Biochemist: Which surface of the target does this binder cover? I have a DUF2442 domain-containing protein from Gammaproteobacteria and a nanobody, each numbered sequentially rather than by an antibody scheme.

Target: MKLVDFKHQQNYLFSLTFENGECKVVDLQHLLEKHLDVADLSSARLDKDWGCLEFKDGMVDIEPKTLYRYANKETNQLPATASSHPIVVSQTAR

Starting nanobody: EVQLVESGGGLVQAGESLRLSCAASGSGIRVDWMGWYRQPPGKQREGVAAIDSGGRLEYAESVKGRFAISKANAKNTVYLQMNSLRPEDTAVYYCKVESGEIGYWGQGTQVTVSS

Backbone model:
Amino acid sequence: MKLVDFKHQQNYLFSLTFENGECKVVDLQHLLEKHLDVADLSSARLDKDWGCLEFKDGMVDIEPKTLYRYANKETNQLPATASSHPIVVSQTAR
Amino acid sequence: EVQLVESGGGLVQAGESLRLSCAASGSGIRVDWMGWYRQPPGKQREGVAAIDSGGRLEYAESVKGRFAISKANAKNTVYLQMNSLRPEDTAVYYCKVESGEIGYWGQGTQVTVSS
Repeated sequence: MKLVDFKHQQNYLFSLTFENGECKVVDLQHLLEKHLDVADLSSARLDKDWGCLEFKDGMVDIEPKTLYRYANKETNQLPATASSHPIVVSQTAR
Repeated sequence: EVQLVESGGGLVQAGESLRLSCAASGSGIRVDWMGWYRQPPGKQREGVAAIDSGGRLEYAESVKGRFAISKANAKNTVYLQMNSLRPEDTAVYYCKVESGEIGYWGQGTQVTVSS
């Protein structure tokens, strides 16, 4: 599920629009606060080929499936021992 | 401030080997997995190899048996040993580290394999 548009509203709040037409305002603080300061969030941009949200000129990114899970709120809570998805070698466009 | 620096790229002839390194500098982050991607000329970036914190490995089919990913936890460094290189392995190779569902990318190192 690719991200097709976004708007940074304030602090860690983002309006996220996905390719299925859903548009949701999502608080990404839990996901981002240990990695990015609020000041870094002005660097947000969309990679239209991958459908990911990027920061710091593409040096930091979030995959669209992670964004979609956070937009569906009940899946926003991470395990206490924060673990990533199974390893998947991406073949999507840059 | 986390930075990933790739090194070890260069120009080699087909059949030769290269070893790429990716060192995380200034990092204090937990590394959940590390991997290598590549972007061949005029093509889209594609995954090459990955290793997770438990040592599970994953390779693209096109590199199995020729490339080996490994890590040195004490140095916060991941390696890609590339053997039996072919001209189609020519690409910019990127290191990626994932921590807490956040991806960190290096700037890339060029690998060119001439026939």

Structural biologist: It covers the target strand from Met59 to Ile62, the neighboring Leu31 and His35, and a loop around Ile87, mostly using CDR3 and nearby framework. All structures and binding effects here are computed, not measured, and could be mistaken. Each design is built on the best so far, the reference.

Biochemist: Is R56Y, S99N, I102S and Y104F an improvement? Binder Ile102 rests against target Leu31, His35 and Ile62, Tyr104 meets His35 and Val60, and Arg56 and Ser99 graze Pro86 and His35, respectively.

Structural biologist: No, it's predicted to be a big step backward. No reliable pose emerges. Losing isoleucine's hydrophobic bulk is a plausible cause, though not isolated.

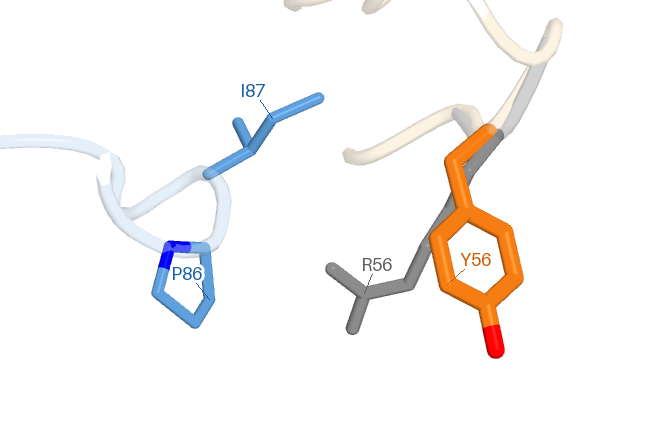
R56Y is overlaid on the earlier pose, old side chain gray and new orange, with target Pro86 and Ile87 in blue. Here and below, any dashes link polar atoms that lie close in one sampled model; the description keeps to bonds found in a majority of the models.

Biochemist: Binder Gly100 brushes target Leu31 and His35, while Gly103 pairs backbones with Asp61. Should I expect G100Y with G103D to leave binding intact?

Structural biologist: Expect it to get much worse. Tyr100 lies against target Lys34 and His35, but framework packing on Trp50 is reduced. Asp103 keeps the backbone bond while sitting near target Asp61 and Glu63, which probably repel it.

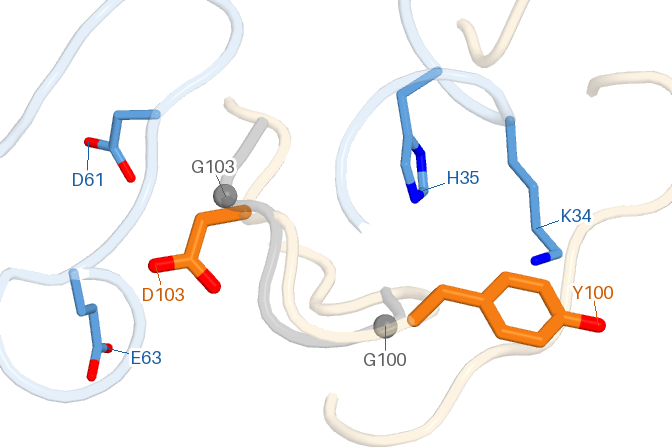
G103D and G100Y appear with target Lys34, His35, Asp61 and Glu63.

Biochemist: Does I102H alone, replacing the isoleucine against target Leu31, His35 and Ile62, improve binding?

Structural biologist: No, predicted binding declines sharply, with no dependable pose. This largely hydrophobic patch seems ill suited to a polar ring.

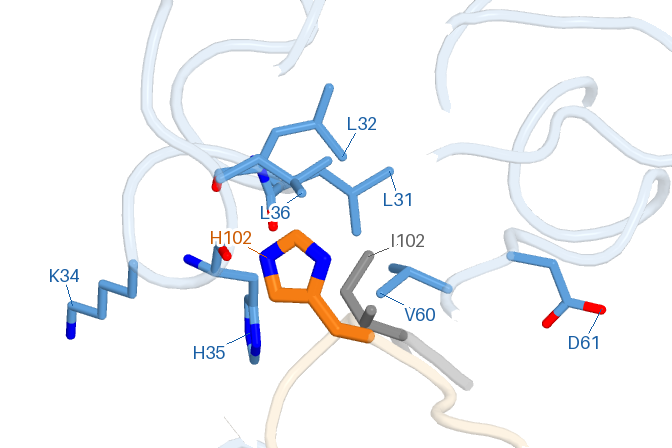
I102H is overlaid on the earlier pose near target Leu31, His35 and Val60.

Biochemist: Do D32E, D52F, E58D and E101R improve or worsen binding? Neither binder aspartate has a steady partner, Glu58 touches target Ile87, and Glu101 touches Thr66 and forms a salt bridge with Arg69.

Structural biologist: They worsen it, in the prediction. The binder shifts, and Arg101 meets target Thr66 and Leu78, while the other replacements make only glancing contacts. Reversing the charge that paired with Arg69 may be the cost.

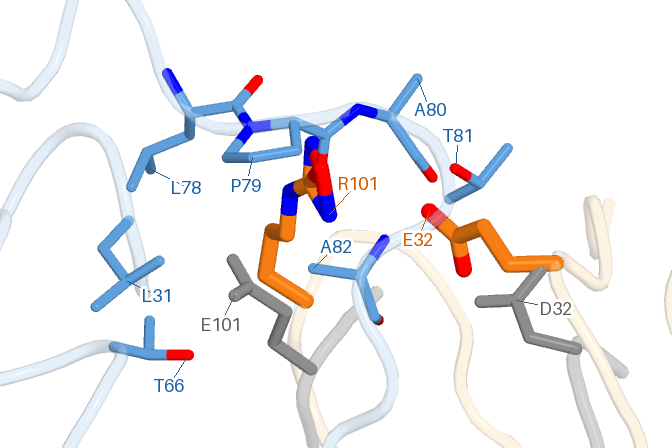
E101R and D32E appear with target Thr66, Leu78 and Ala80.

Biochemist: Binder Arg30 and Asp32, in CDR1, have no lasting contacts. Is R30Y with D32Y an improvement?

Structural biologist: No, it's a predicted step backward. Tyr32 reaches target Ala82 and binder Lys96 pairs with Asp61, but binder Glu98 loses target Ser84, perhaps outweighing those gains.

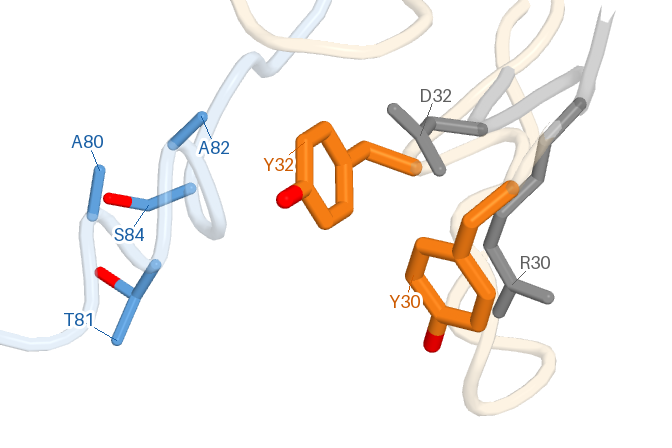
D32Y and R30Y appear with target Ala82 and Ser84.

Biochemist: Should A50Y, S99V, G100A and Y104R alter binding? The first three positions only skim the target, whereas Tyr104 hydrogen-bonds to target His35 and packs against it and Val60.

Structural biologist: Yes, they're expected to weaken it greatly. Tyr50 gains target His85 through Ile87, and Val99 gains His35, but Arg104 keeps only Val60. Losing the aromatic ring against His35 may matter most.

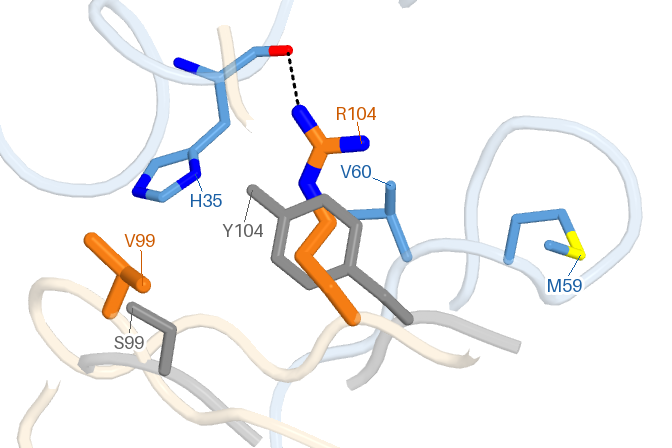
Y104R and S99V appear with target His35, Met59 and Val60.

Biochemist: Binder Asp52 has no steady partner, and Gly103 offers only its backbone bond to target Asp61. Does D52T with G103N bind better than the reference?

Structural biologist: Yes, predicted binding improves, and both changes carry forward. In a shifted pose, Asn103 keeps that bond and adds hydrogen bonds to target Asp61 and Glu63. A neutral amide can donate to these acids where aspartate would be repelled. Thr52 makes no steady contact, so Asn103 is the likelier contributor.

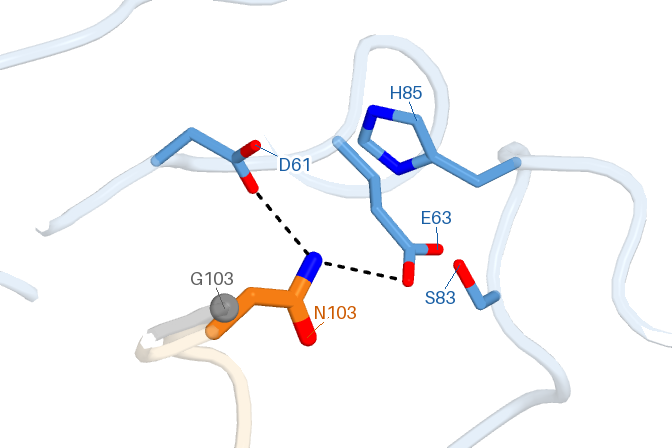
G103N appears with target Asp61 and Glu63.

Biochemist: Does S99T with Y104D help or hurt? Binder Ser99 grazes target His35, and Tyr104 lies against His35 and Val60.

Structural biologist: It hurts badly in the prediction, leaving no trustworthy pose. A short, charged aspartate probably cannot replace the ring's packing.

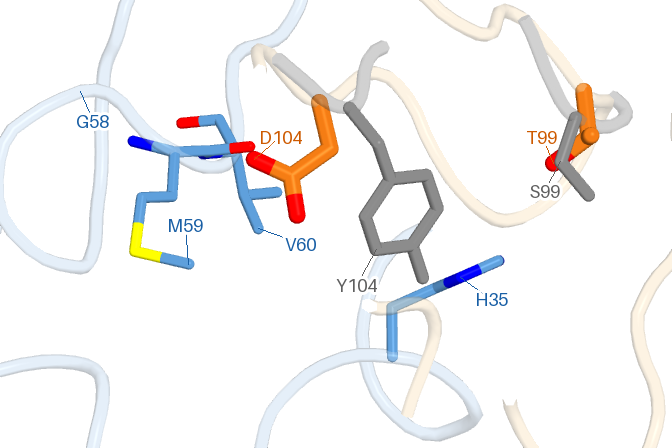
Y104D and S99T are overlaid on the earlier pose near target His35 and Val60.

Biochemist: Binder Gly100 now has no steady contact. Is G100E an improvement?

Structural biologist: Yes, a predicted improvement, and it becomes the reference. Glu100 forms a salt bridge with target Lys34 and a hydrogen bond to His35. These apparently outweigh contacts that binder Glu101 and Asn103 lose as the pose adjusts.

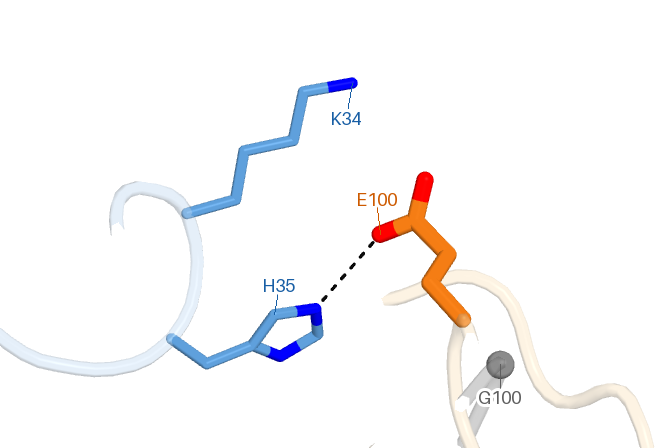
G100E appears with target Lys34 and His35.

Biochemist: Should E58N, S99D, E101D and N103K leave binding intact? Binder Glu58 and Ser99 touch lightly, Glu101 pairs with target Arg69, and Asn103 bonds to Asp61.

Structural biologist: No, expect a large loss. Without a credible pose I can only suggest that shortening Glu101 and replacing the amide disrupt those polar contacts.

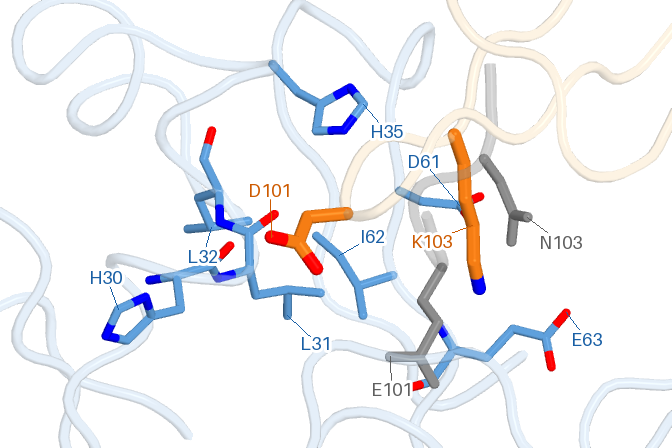
E101D and N103K are overlaid on the earlier pose near target Leu31, Asp61 and Glu63.

Biochemist: In CDR2, Glu58 skims target His85, Pro86 and Val88. Does E58K improve binding?

Structural biologist: No, computed binding declines. Lys58 finds no stable partner, the pose moves, and binder Glu100 loses its hydrogen bond to target His35, so the effect may be indirect.

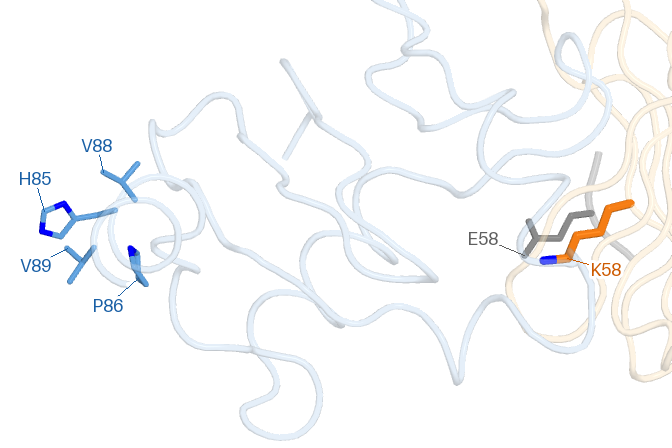
E58K appears with target His85, Pro86 and Val88.

Biochemist: Do I29L, V31P, W33E and S99W improve or worsen binding? In CDR1, Ile29 and Val31 lack steady contacts and Trp33 rests on target His85 and Pro86. Binder Ser99 grazes His35.

Structural biologist: They improve it in the prediction, and all carry forward. Trp99 packs against target His35, while the new CDR1 residues make no lasting contact. The binder shifts, bringing its Tyr37 against target His85 with a hydrogen bond to that backbone. Better packing around both histidines may explain the gain, but no change is isolated.

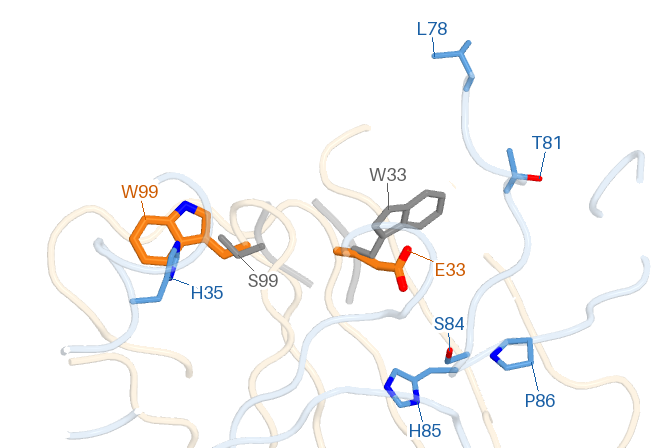
W33E and S99W appear with target His35, His85 and Pro86.

Biochemist: Is Y59S, W99Y, I102F and N103R an improvement? Binder Tyr59 brushes target Ile87 and Val88, Trp99 covers His35, Ile102 fills the Leu31 patch, and Asn103 bonds to Asp61 and Glu63.

Structural biologist: No, it's a large predicted setback. Arg103 forms salt bridges with both acids, Phe102 adds target Leu32 and Val60, and Tyr99 retains His35. Yet binder Tyr37 loses target His85 and Ile87, perhaps because the added bulk displaces the nanobody.

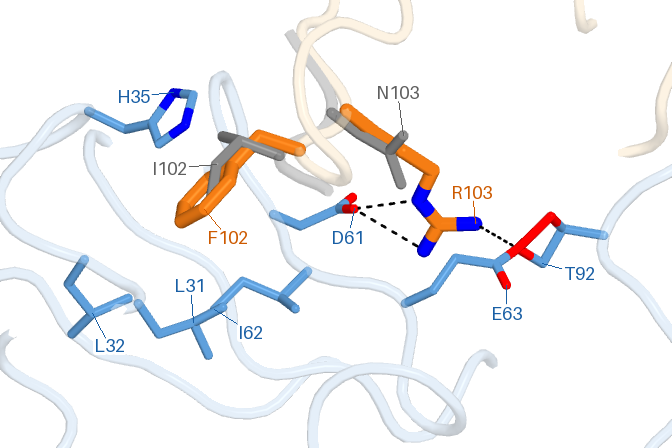
N103R and I102F appear with target Leu31, Leu32, Asp61 and Glu63.

Biochemist: Should R56E, Y59L, N103A and Y104F alter binding? Binder Arg56 has no steady partner and Tyr59 skims the target loop. Asn103 hydrogen-bonds to target Asp61 and Glu63, and Tyr104 to His35.

Structural biologist: Expect it to become far weaker. Ala103 keeps the backbone bond and Phe104 the packing, but their side chains cannot hydrogen-bond, which plausibly contributes. The pose also shifts.

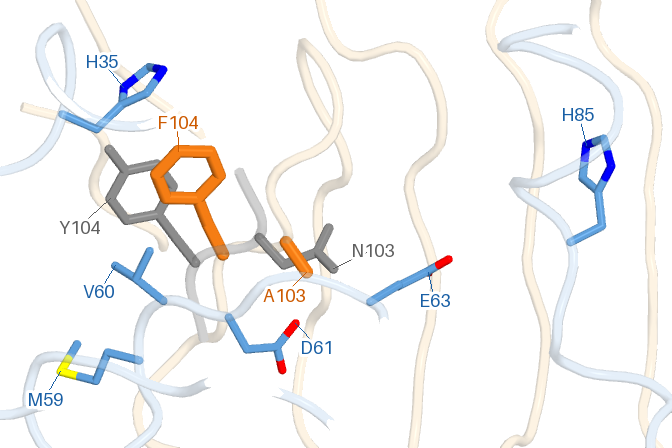
N103A and Y104F appear with target His35, Val60, Asp61 and Glu63.

Biochemist: Does Y59H with I102F bind better? Binder Tyr59 lightly touches target Ile87 and Val88, and Ile102 meets Leu31, His35 and Ile62.

Structural biologist: No, modelled binding falls steeply. His59 has no steady contact, Phe102 trades target Leu31 for Leu32, and binder Tyr104 stops packing against His35. The ring may crowd this patch, though losing Tyr59 could also matter.

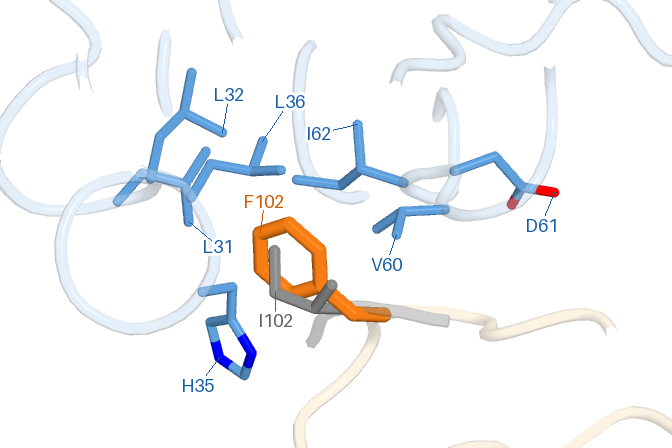
I102F appears with target Leu31, Leu32, His35 and Ile62.

Biochemist: Binder Glu101 touches target Thr66 and pairs with Arg69. Does E101I help or hurt?

Structural biologist: It's predicted to hurt greatly. Ile101 contacts target Leu31, Thr66 and Ala82, but the salt bridge disappears and binder Ile102 loses Leu31. Hydrophobic contact seems a poor substitute for that charge pair.

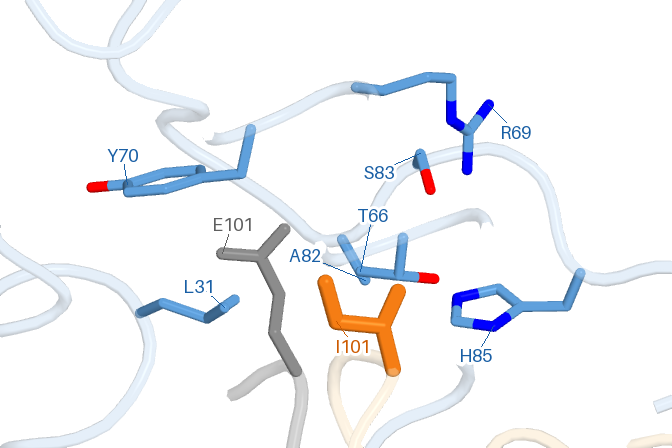
E101I appears with target Leu31, Thr66, Arg69 and Ala82.

Biochemist: Is R30V, L57K, E58D and E98L an improvement? Binder Arg30 and Leu57 lack steady partners, Glu58 rests on target Ile87, and Glu98 sits near the like-charged Glu63.

Structural biologist: No, it's predicted to be on par, so the reference stays. None of the new residues holds a contact. Reduced repulsion and framework packing on target Trp50 may offset lost contacts with Ile87.

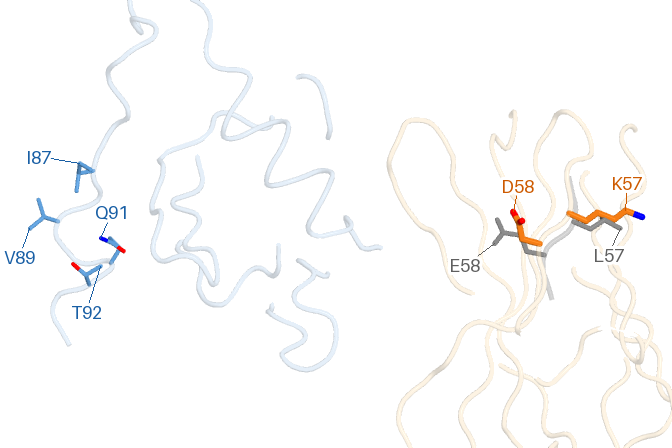
E58D and L57K appear with target Ile87 and Val89.

Biochemist: Should E58I, Y59L, W99H and I102Y leave binding intact? Binder Glu58 and Tyr59 lie by target Ile87, Trp99 on His35, and Ile102 in the Leu31 patch.

Structural biologist: No, expect a severe decline, with no convincing pose. Another ring at 102 is a suspect, but the changes cannot be separated.

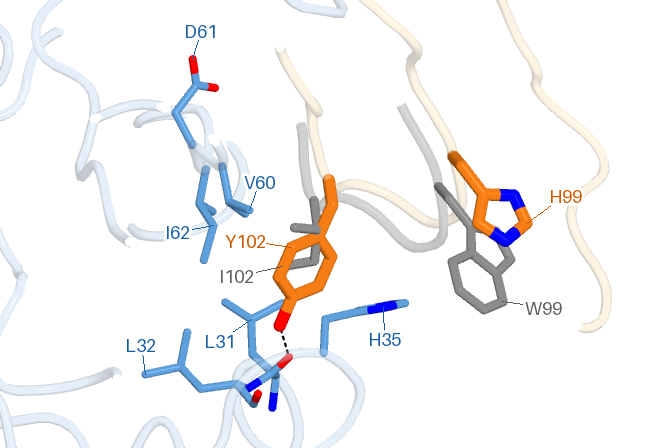
I102Y and W99H appear with target Leu31, His35 and Ile62.

Biochemist: Do A50L, L57I, I102L and Y104W improve binding? Binder Ala50 touches target Ile87, Leu57 has no steady partner, Ile102 occupies the Leu31 patch, and Tyr104 meets His35 and Val60.

Structural biologist: No, predicted binding is about level, and the reference stays. Leu102 contacts target Leu31, Leu32, His35 and Val60, Trp104 keeps tyrosine's packing without its hydrogen bond, and Leu50 grazes Arg94. Keeping an aliphatic residue at 102 and an aromatic one at 104 probably preserves the fit.

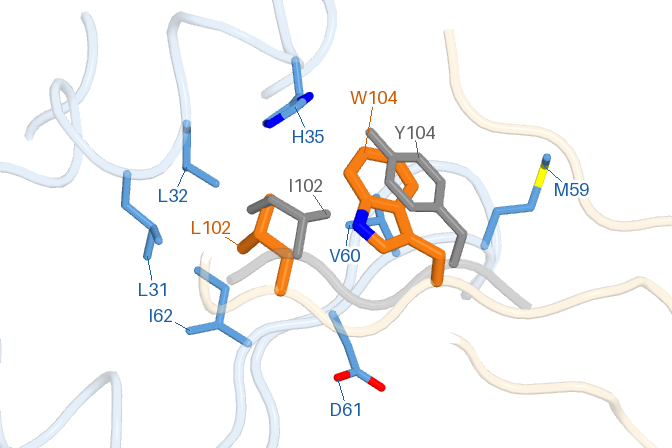
I102L and Y104W appear with target Leu31, Leu32, His35 and Val60.

Biochemist: Which design comes out best overall?

Structural biologist: The one combining I29L, V31P, W33E, D52T, S99W, G100E and G103N, which is predicted to bind far better than the start.

Its sequence: EVQLVESGGGLVQAGESLRLSCAASGSGLRPDEMGWYRQPPGKQREGVAAITSGGRLEYAESVKGRFAISKANAKNTVYLQMNSLRPEDTAVYYCKVEWEEINYWGQGTQVTVSS

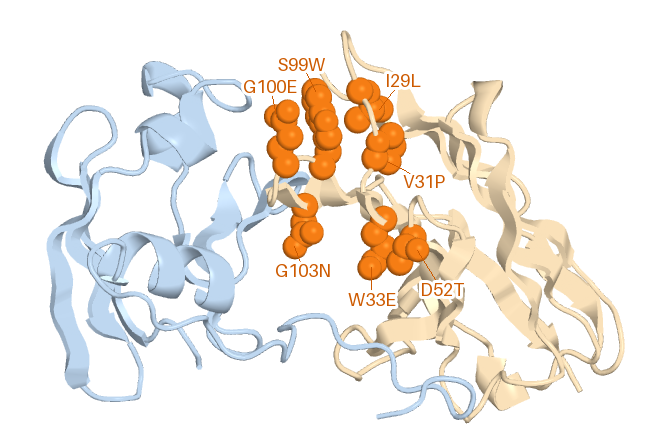
The final complex has the target in pale blue and the binder in pale orange, with side chains that differ from the start as orange spheres.

Biochemist: So what does this target want from a binder?

Structural biologist: The predictions favor an interface carried by binder positions 99 to 105, with the backbones of 103 and 105 bonded to target Asp61 and Met59. Single changes support glutamate at 100 for target Lys34 and His35, glutamate at 101 for Arg69, and isoleucine at 102 for the hydrophobic patch. Grouped changes suggest tryptophan at 99 and tyrosine at 104 around target His35, and asparagine at 103 for Asp61 and Glu63, with framework Tyr37 against His85. Leucine at 102 with tryptophan at 104 looks tolerable.

They disfavor histidine at 102, isoleucine at 101 and lysine at 58. Less certainly, because other changes come along, they argue against serine or larger rings at 102, either charge at 103 or 104, and replacing binder Tyr59. Extra contacts do not reliably improve predicted binding when they cost existing ones.